Mutating a minibinder against a salmonid thyroglobulin type-1 domain-containing protein

The target was a thyroglobulin type-1 domain-containing protein from Salmonidae, possibly a single domain of it: MKRPRTPCERARDAVINDPPGVYVPKCDCQGEYTPEQHWGSTGSSWCVTRTGQKIPGTETPPGTA

The starting minibinder was: MEIKINMVRRGNTLYVAAMIQDGGDIYQFVADLKNRRAMIIRVSPEGEKSELSREEYRRFLAMFEEERRRASPEYRRGIDIIIEAIRRKIAQ

A model of the two together, with the target as the first chain:
Amino acid sequence: MKRPRTPCERARDAVINDPPGVYVPKCDCQGEYTPEQHWGSTGSSWCVTRTGQKIPGTETPPGTA
Amino acid sequence: MEIKINMVRRGNTLYVAAMIQDGGDIYQFVADLKNRRAMIIRVSPEGEKSELSREEYRRFLAMFEEERRRASPEYRRGIDIIIEAIRRKIAQ
């Protein structure tokens, strides 16, 4: 029996089949939001709480991380 | 709140992908320039995918119209496809 999907896994699965360029949330092996998230098409990153809430002021532009 | 926007090529198809983050909500707008259609996606931090409200569509329409004014010609083509898709949603 698979464990219930976490909020992060649900958000990821909601967009994983969408067109190229969409941001896809990253989840760890426990299914939780990783602290640093990346929008791969832009190289942008930001940090989130365990519940996926963006932490203001943590954004980095592409190439400066 | 601002629009983050990028252009992505996959094979012979060019996409313009835009994202707006509002607190924990993520709104994504992806224009397929070859097929001239856009997808509009809203996902909450809890992983709930849902339709935008009419008021949200109107607010984002205004934002994309402003972005269009300063966009390069290539980005403008994608933004116009996104604008058309939003207008259709408002009209529903």

Every structure and every change in binding here was a prediction, not a measurement.

1. For the P45R variant, we expected binding on par with the starting design, which stayed the reference, our best design so far. The start had no reliably placed complex. In the variant, the binder's loop residue Arg45 only grazed the target's Pro7, Tyr33 and Gln53, apparently too little to anchor it.

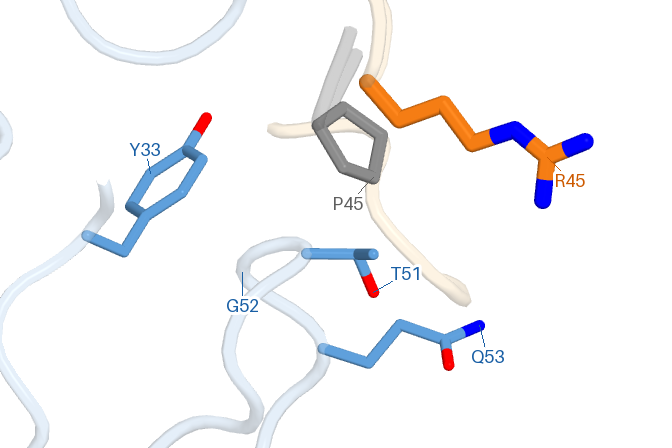
P45R, with the old side chain in gray, the new one in orange, and the target's Tyr33, Thr51, Gly52 and Gln53 in blue. These views use one predicted model apiece and draw its polar contacts as dashes; the text goes by what most predictions agree on, which may be fewer bonds.

2. The predicted grip of the M19I variant neither tightened nor loosened, and Met19 stayed. This mutation put a branched hydrophobic side chain in place of a flexible one on the binder's second strand. The docking was uncertain with either residue, leaving no contacts to interpret.

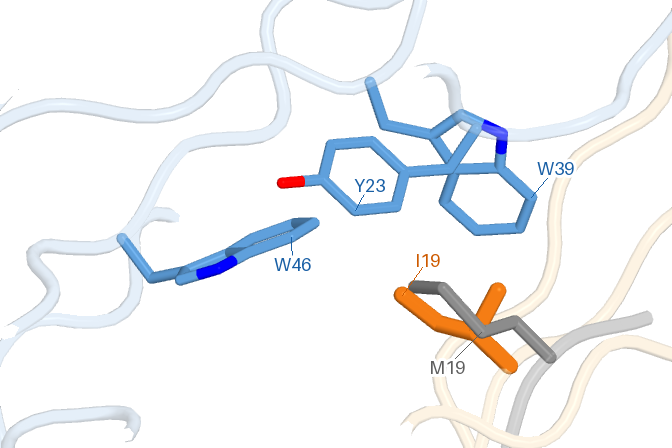
M19I beside the target's Tyr23, Trp39 and Trp46.

3. With A17P and P45A applied to the binder, predicted binding went up, and this variant became the reference. A defined complex emerged. Pro17, on the second strand, rested against the target's Gly21 and Trp39, while Ala45 lay against the target's Gly52 and hydrogen-bonded through its backbone to Tyr33. Proline rings often sit well on aromatic faces, and alanine frees a backbone amide that proline lacks. Either mutation could have supplied the gain.

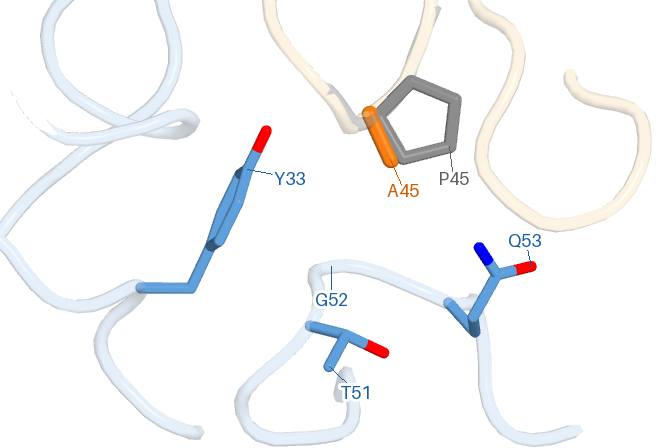
P45A with the target's Tyr33, Thr51, Gly52 and Gln53.

4. For the G24Y variant, we expected weaker binding than the reference's, so it was dropped. The binder's loop residue Gly24 had made a backbone hydrogen bond to the target's Gln53, and with tyrosine the complex could no longer be placed with confidence. The loop may have needed glycine's small size or its unusual backbone angles.

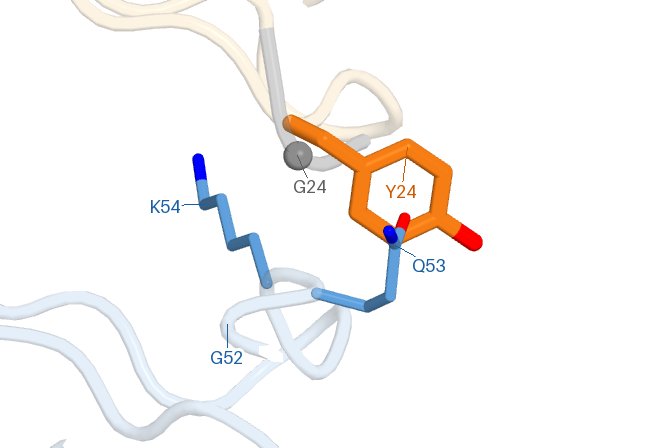
G24Y laid onto the earlier design's pose, near the target's Gly52, Gln53 and Lys54.

5. The modelled grip of the N35K variant was about unchanged, and the reference stood. Neither asparagine nor lysine in this binder loop kept a lasting contact with the target, so the added charge presumably had no partner.

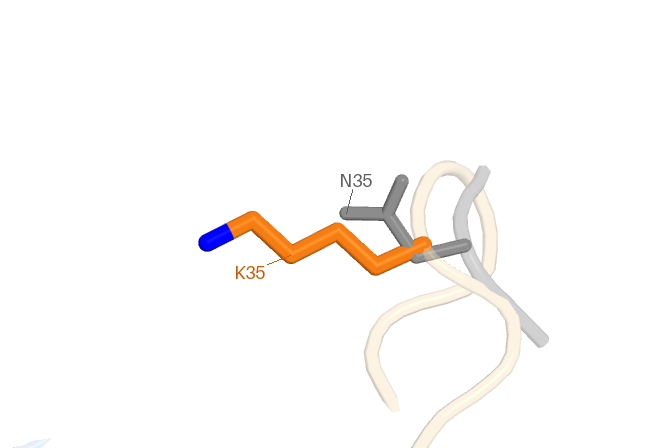
N35K, with no target residue close enough to be drawn.

6. When E2Y was applied, computed binding went up, and the mutation was carried forward. Glu2, in a binder loop, had made no consistent contact, whereas Tyr2 brushed the target's Glu59. So light a touch hardly explained the gain, though removing a negative charge near that glutamate may have helped.

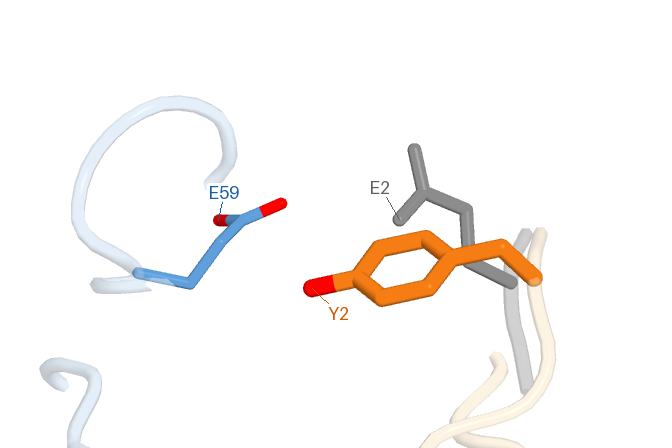
E2Y and the target's Glu59.

7. For the variant with K4S and G23T, we expected far weaker binding than the reference's, and neither mutation was kept. Both sat in binder loops. Lys4 had leaned on the target's Trp39, despite the like charge of the target's Lys54 nearby, and Gly23 had shared a backbone-to-backbone hydrogen bond with Lys54. Afterwards, no dependable docking remained. Serine may have been too short to cover the tryptophan, or branched threonine may have distorted the glycine loop, but this step could not separate the two.

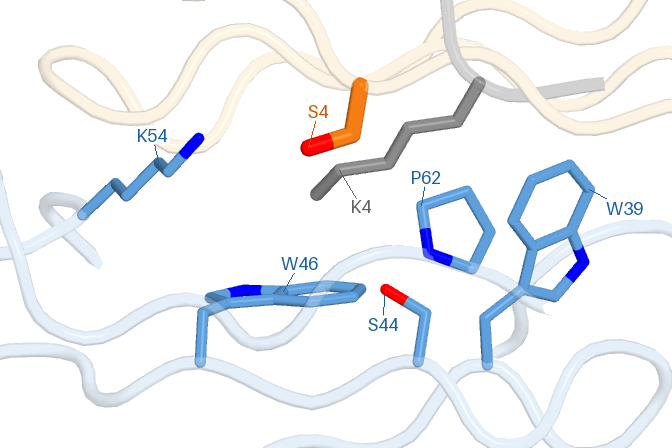
K4S laid onto the earlier design's pose, among the target's Trp39, Ser44, Trp46, Lys54 and Pro62.

8. The predicted grip of the variant with N6Q and M39F neither tightened nor loosened, so the reference stayed. In its loop, the binder's Asn6 had hydrogen-bonded to the backbone of the target's Ser41 and touched Thr42; the longer Gln6 lay against the target's Trp39 instead. On the fourth strand, the binder's Met39 had covered the target's Asp18 and Pro19, while Phe39 met only Pro19. Gains and losses may have cancelled, or all may have been small.

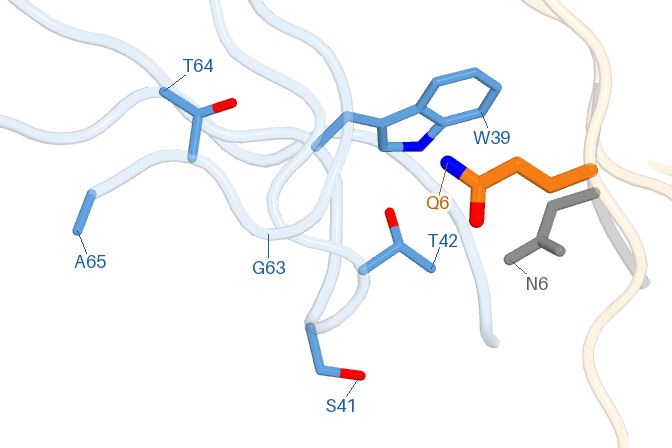
N6Q with the target's Trp39, Ser41, Thr42 and Gly63 to Ala65.

9. With I5L and N6D applied, modelled binding rose, giving a new reference. The binder's loop residue Leu5 only skimmed the target's Trp39, as isoleucine had. Asp6 kept the hydrogen bond to the backbone of the target's Ser41, added one to its side chain, and settled against Trp39, Gly40 and Ser41 in place of Thr42. A carboxylate accepts hydrogen bonds well from both amides and hydroxyls, which could explain the gain, although neither mutation was tested alone.

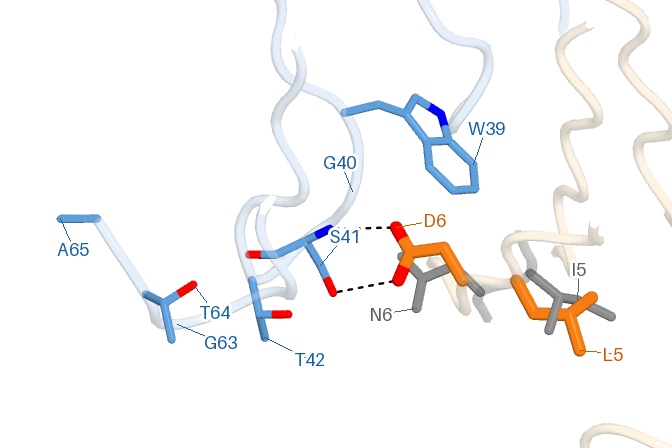
N6D and I5L with the target's Trp39 to Thr42 and Gly63 to Ala65.

10. For the variant with Y2F and G23F, we expected much weaker binding, and both mutations were discarded. In the reference, the binder's Tyr2 by now lay against the target's Glu59 and hydrogen-bonded to it. Phe2, lacking the hydroxyl, rested on the target's Lys54 instead. Phe23 lost the backbone bond that glycine had made with Lys54 and found no stable replacement. The binder's Asp6 also slid toward the target's Thr42, losing its packing on Gly40 and Ser41 and its bond to the Ser41 backbone, which suggested a wider shift of the interface.

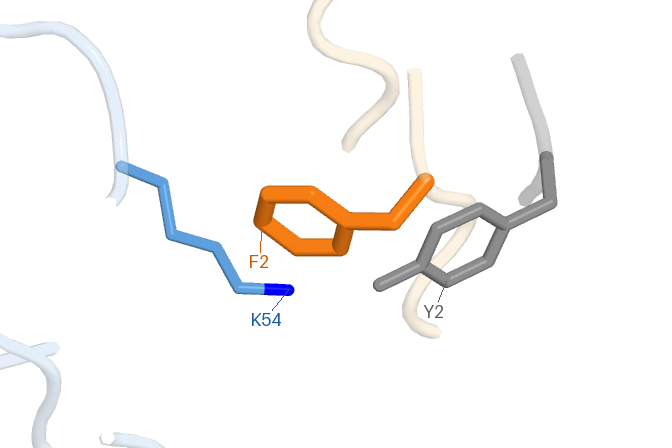
Y2F near the target's Lys54, with the old binder laid onto the new pose.

11. The computed grip of the variant with L5A and Q21E loosened sharply, and the reference stood. Gln21, on the binder's second strand, had nestled against the target's Trp46 and Lys54. Glu21 scarcely reached Lys54 and formed no salt bridge, despite the opposite charge. Ala5 lightly touched the target's Trp39 and Thr42, while the binder's Asp6 moved toward Thr42 and lost Trp39, Gly40 and the Ser41 backbone bond. A charge beside tryptophan may have been costly, but the smaller residue at position 5 could also have been responsible.

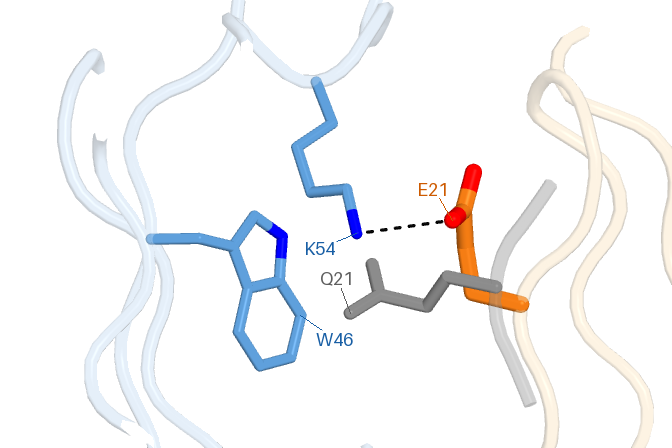
Q21E with the target's Trp46 and Lys54.

12. When A62E was applied, predicted binding stayed flat, and the mutation was not adopted. This position on the binder's first helix had no persistent contact with the target before or after, which probably made the charge irrelevant.

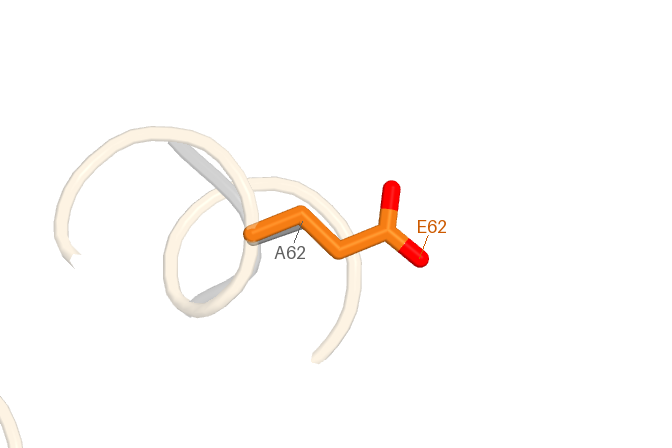
A62E, with no target residue near enough to show.

13. For the variant with R10D and P17A, we expected weaker binding than the reference's, so Arg10 and Pro17 remained. On the binder's first strand, Asp10 met the target's Pro20 just as arginine had, and Ala17 still touched the target's Gly21 and Trp39. The contacts therefore did not explain the loss. The charge reversal and the removal of the proline ring were both plausible causes.

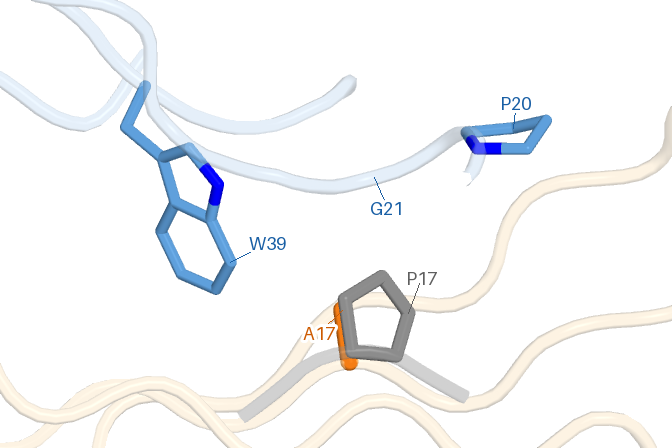
P17A with the target's Pro20, Gly21 and Trp39.

14. The modelled grip of the L5Y variant loosened, and Leu5 was retained. Leucine had grazed the target's Trp39, and tyrosine grazed both Trp39 and Thr42. The larger change was next door, where the binder's Asp6 again traded the target's Trp39, Gly40 and Ser41 backbone bond for Thr42. The same shift had accompanied alanine at position 5, suggesting that leucine helped to position its neighbour.

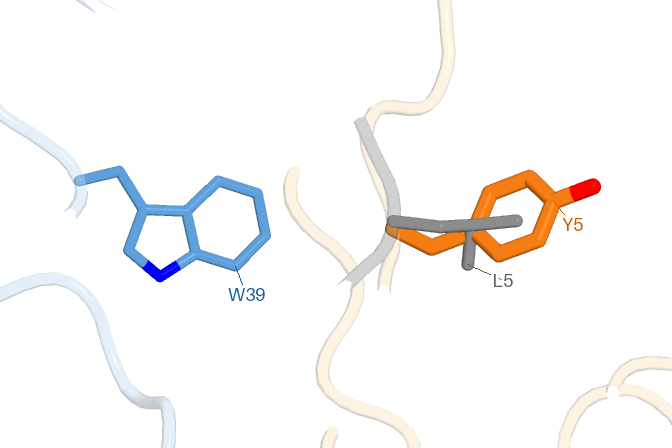
L5Y beside the target's Trp39.

15. With I26V applied, computed binding went up, and the variant became the reference. Both isoleucine and valine, on the binder's third strand, sat against the target's Tyr23, so the contacts offered no clear explanation. The smaller side chain may simply have fitted the ring more comfortably.

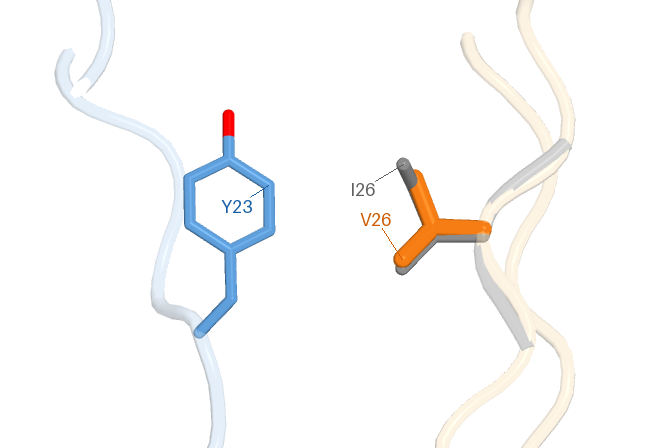
I26V beside the target's Tyr23.

16. For the M19Y variant, we expected far weaker binding than the reference's, and it was set aside. Like Met19, the binder's Tyr19 touched the target's Tyr23, Trp39 and Trp46. However, the binder's Gln21 stopped packing against Trp46 and instead hydrogen-bonded to it and to the backbone of the target's Gly52, while the binder's Lys4 was no longer close to the target's Lys54. Those changes sounded partly favorable, so the loss may have come from forcing a rigid, polar-tipped ring into an aromatic cluster that flexible methionine could fill.

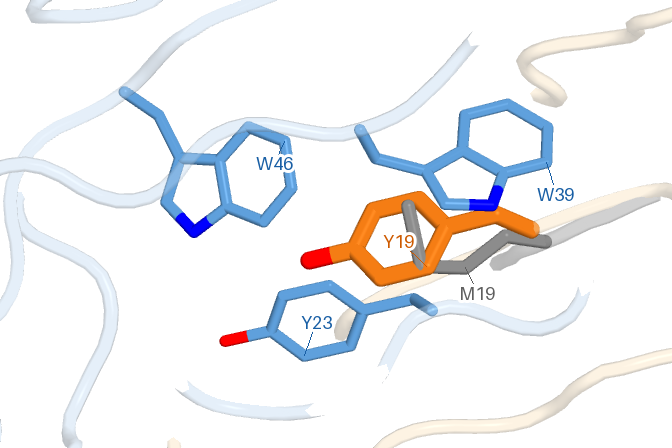
M19Y among the target's Tyr23, Trp39 and Trp46.

17. The predicted grip of the R10K variant neither tightened nor loosened, and Arg10 stayed. Lysine lay against the target's Pro20 as arginine had, suggesting that either long, positively charged side chain served at this binder position.

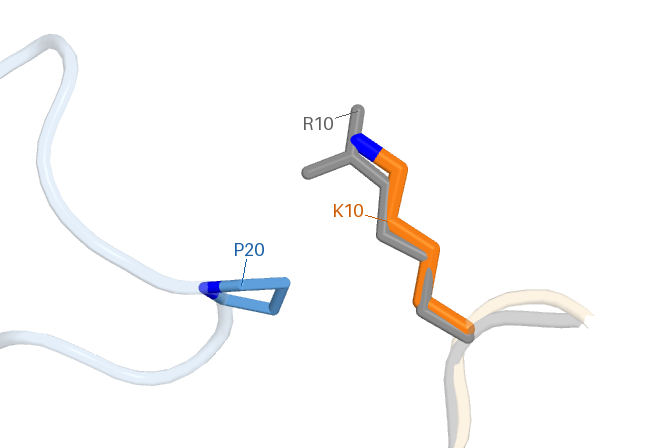
R10K beside the target's Pro20.

The best design overall came from step 15 and carried E2Y, I5L, N6D, A17P, I26V and P45A. It was predicted to bind far better than the start, with a confidently modelled interface.

Its sequence was: MYIKLDMVRRGNTLYVPAMIQDGGDVYQFVADLKNRRAMIIRVSAEGEKSELSREEYRRFLAMFEEERRRASPEYRRGIDIIIEAIRRKIAQ

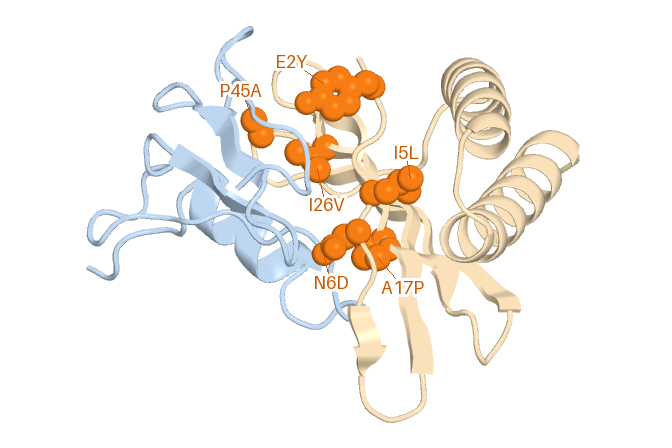
The whole final complex, with the target in pale blue, the binder in pale orange, and side chains that differ from the start as orange spheres.

What, then, did this target want from a binder? Around its Tyr23, Trp39 and Trp46, the predictions favored modestly sized, uncharged binder side chains: Pro17, Met19, Gln21 and Val26. Single mutations showed that valine was preferred to isoleucine at position 26, and methionine strongly preferred to tyrosine at 19. The binder's Arg10, Tyr15, Val30, Met39 and Ile41 covered the target's Asp18 to Pro20, and its Lys49 formed a salt bridge with Asp18, though most of those positions went untested.

In the binder's loops, the predictions favored specific polar partners. Tyr2 hydrogen-bonded to the target's Glu59, and Lys4 formed a salt bridge with it while resting on Trp39. Asp6, apparently supported by Leu5, bonded to the target's Ser41. The small binder residues Gly23, Gly24 and Ala45 made backbone bonds to the target's Lys54, Gln53 and Tyr33, respectively.

The predictions argued against tyrosine at binder positions 5, 19 and 24. With less certainty, because the mutations came in pairs, they also argued against replacing Gly23, shrinking Lys4, Leu5 or Pro17, removing the hydroxyl of Tyr2, and placing acidic side chains at positions 10 and 21.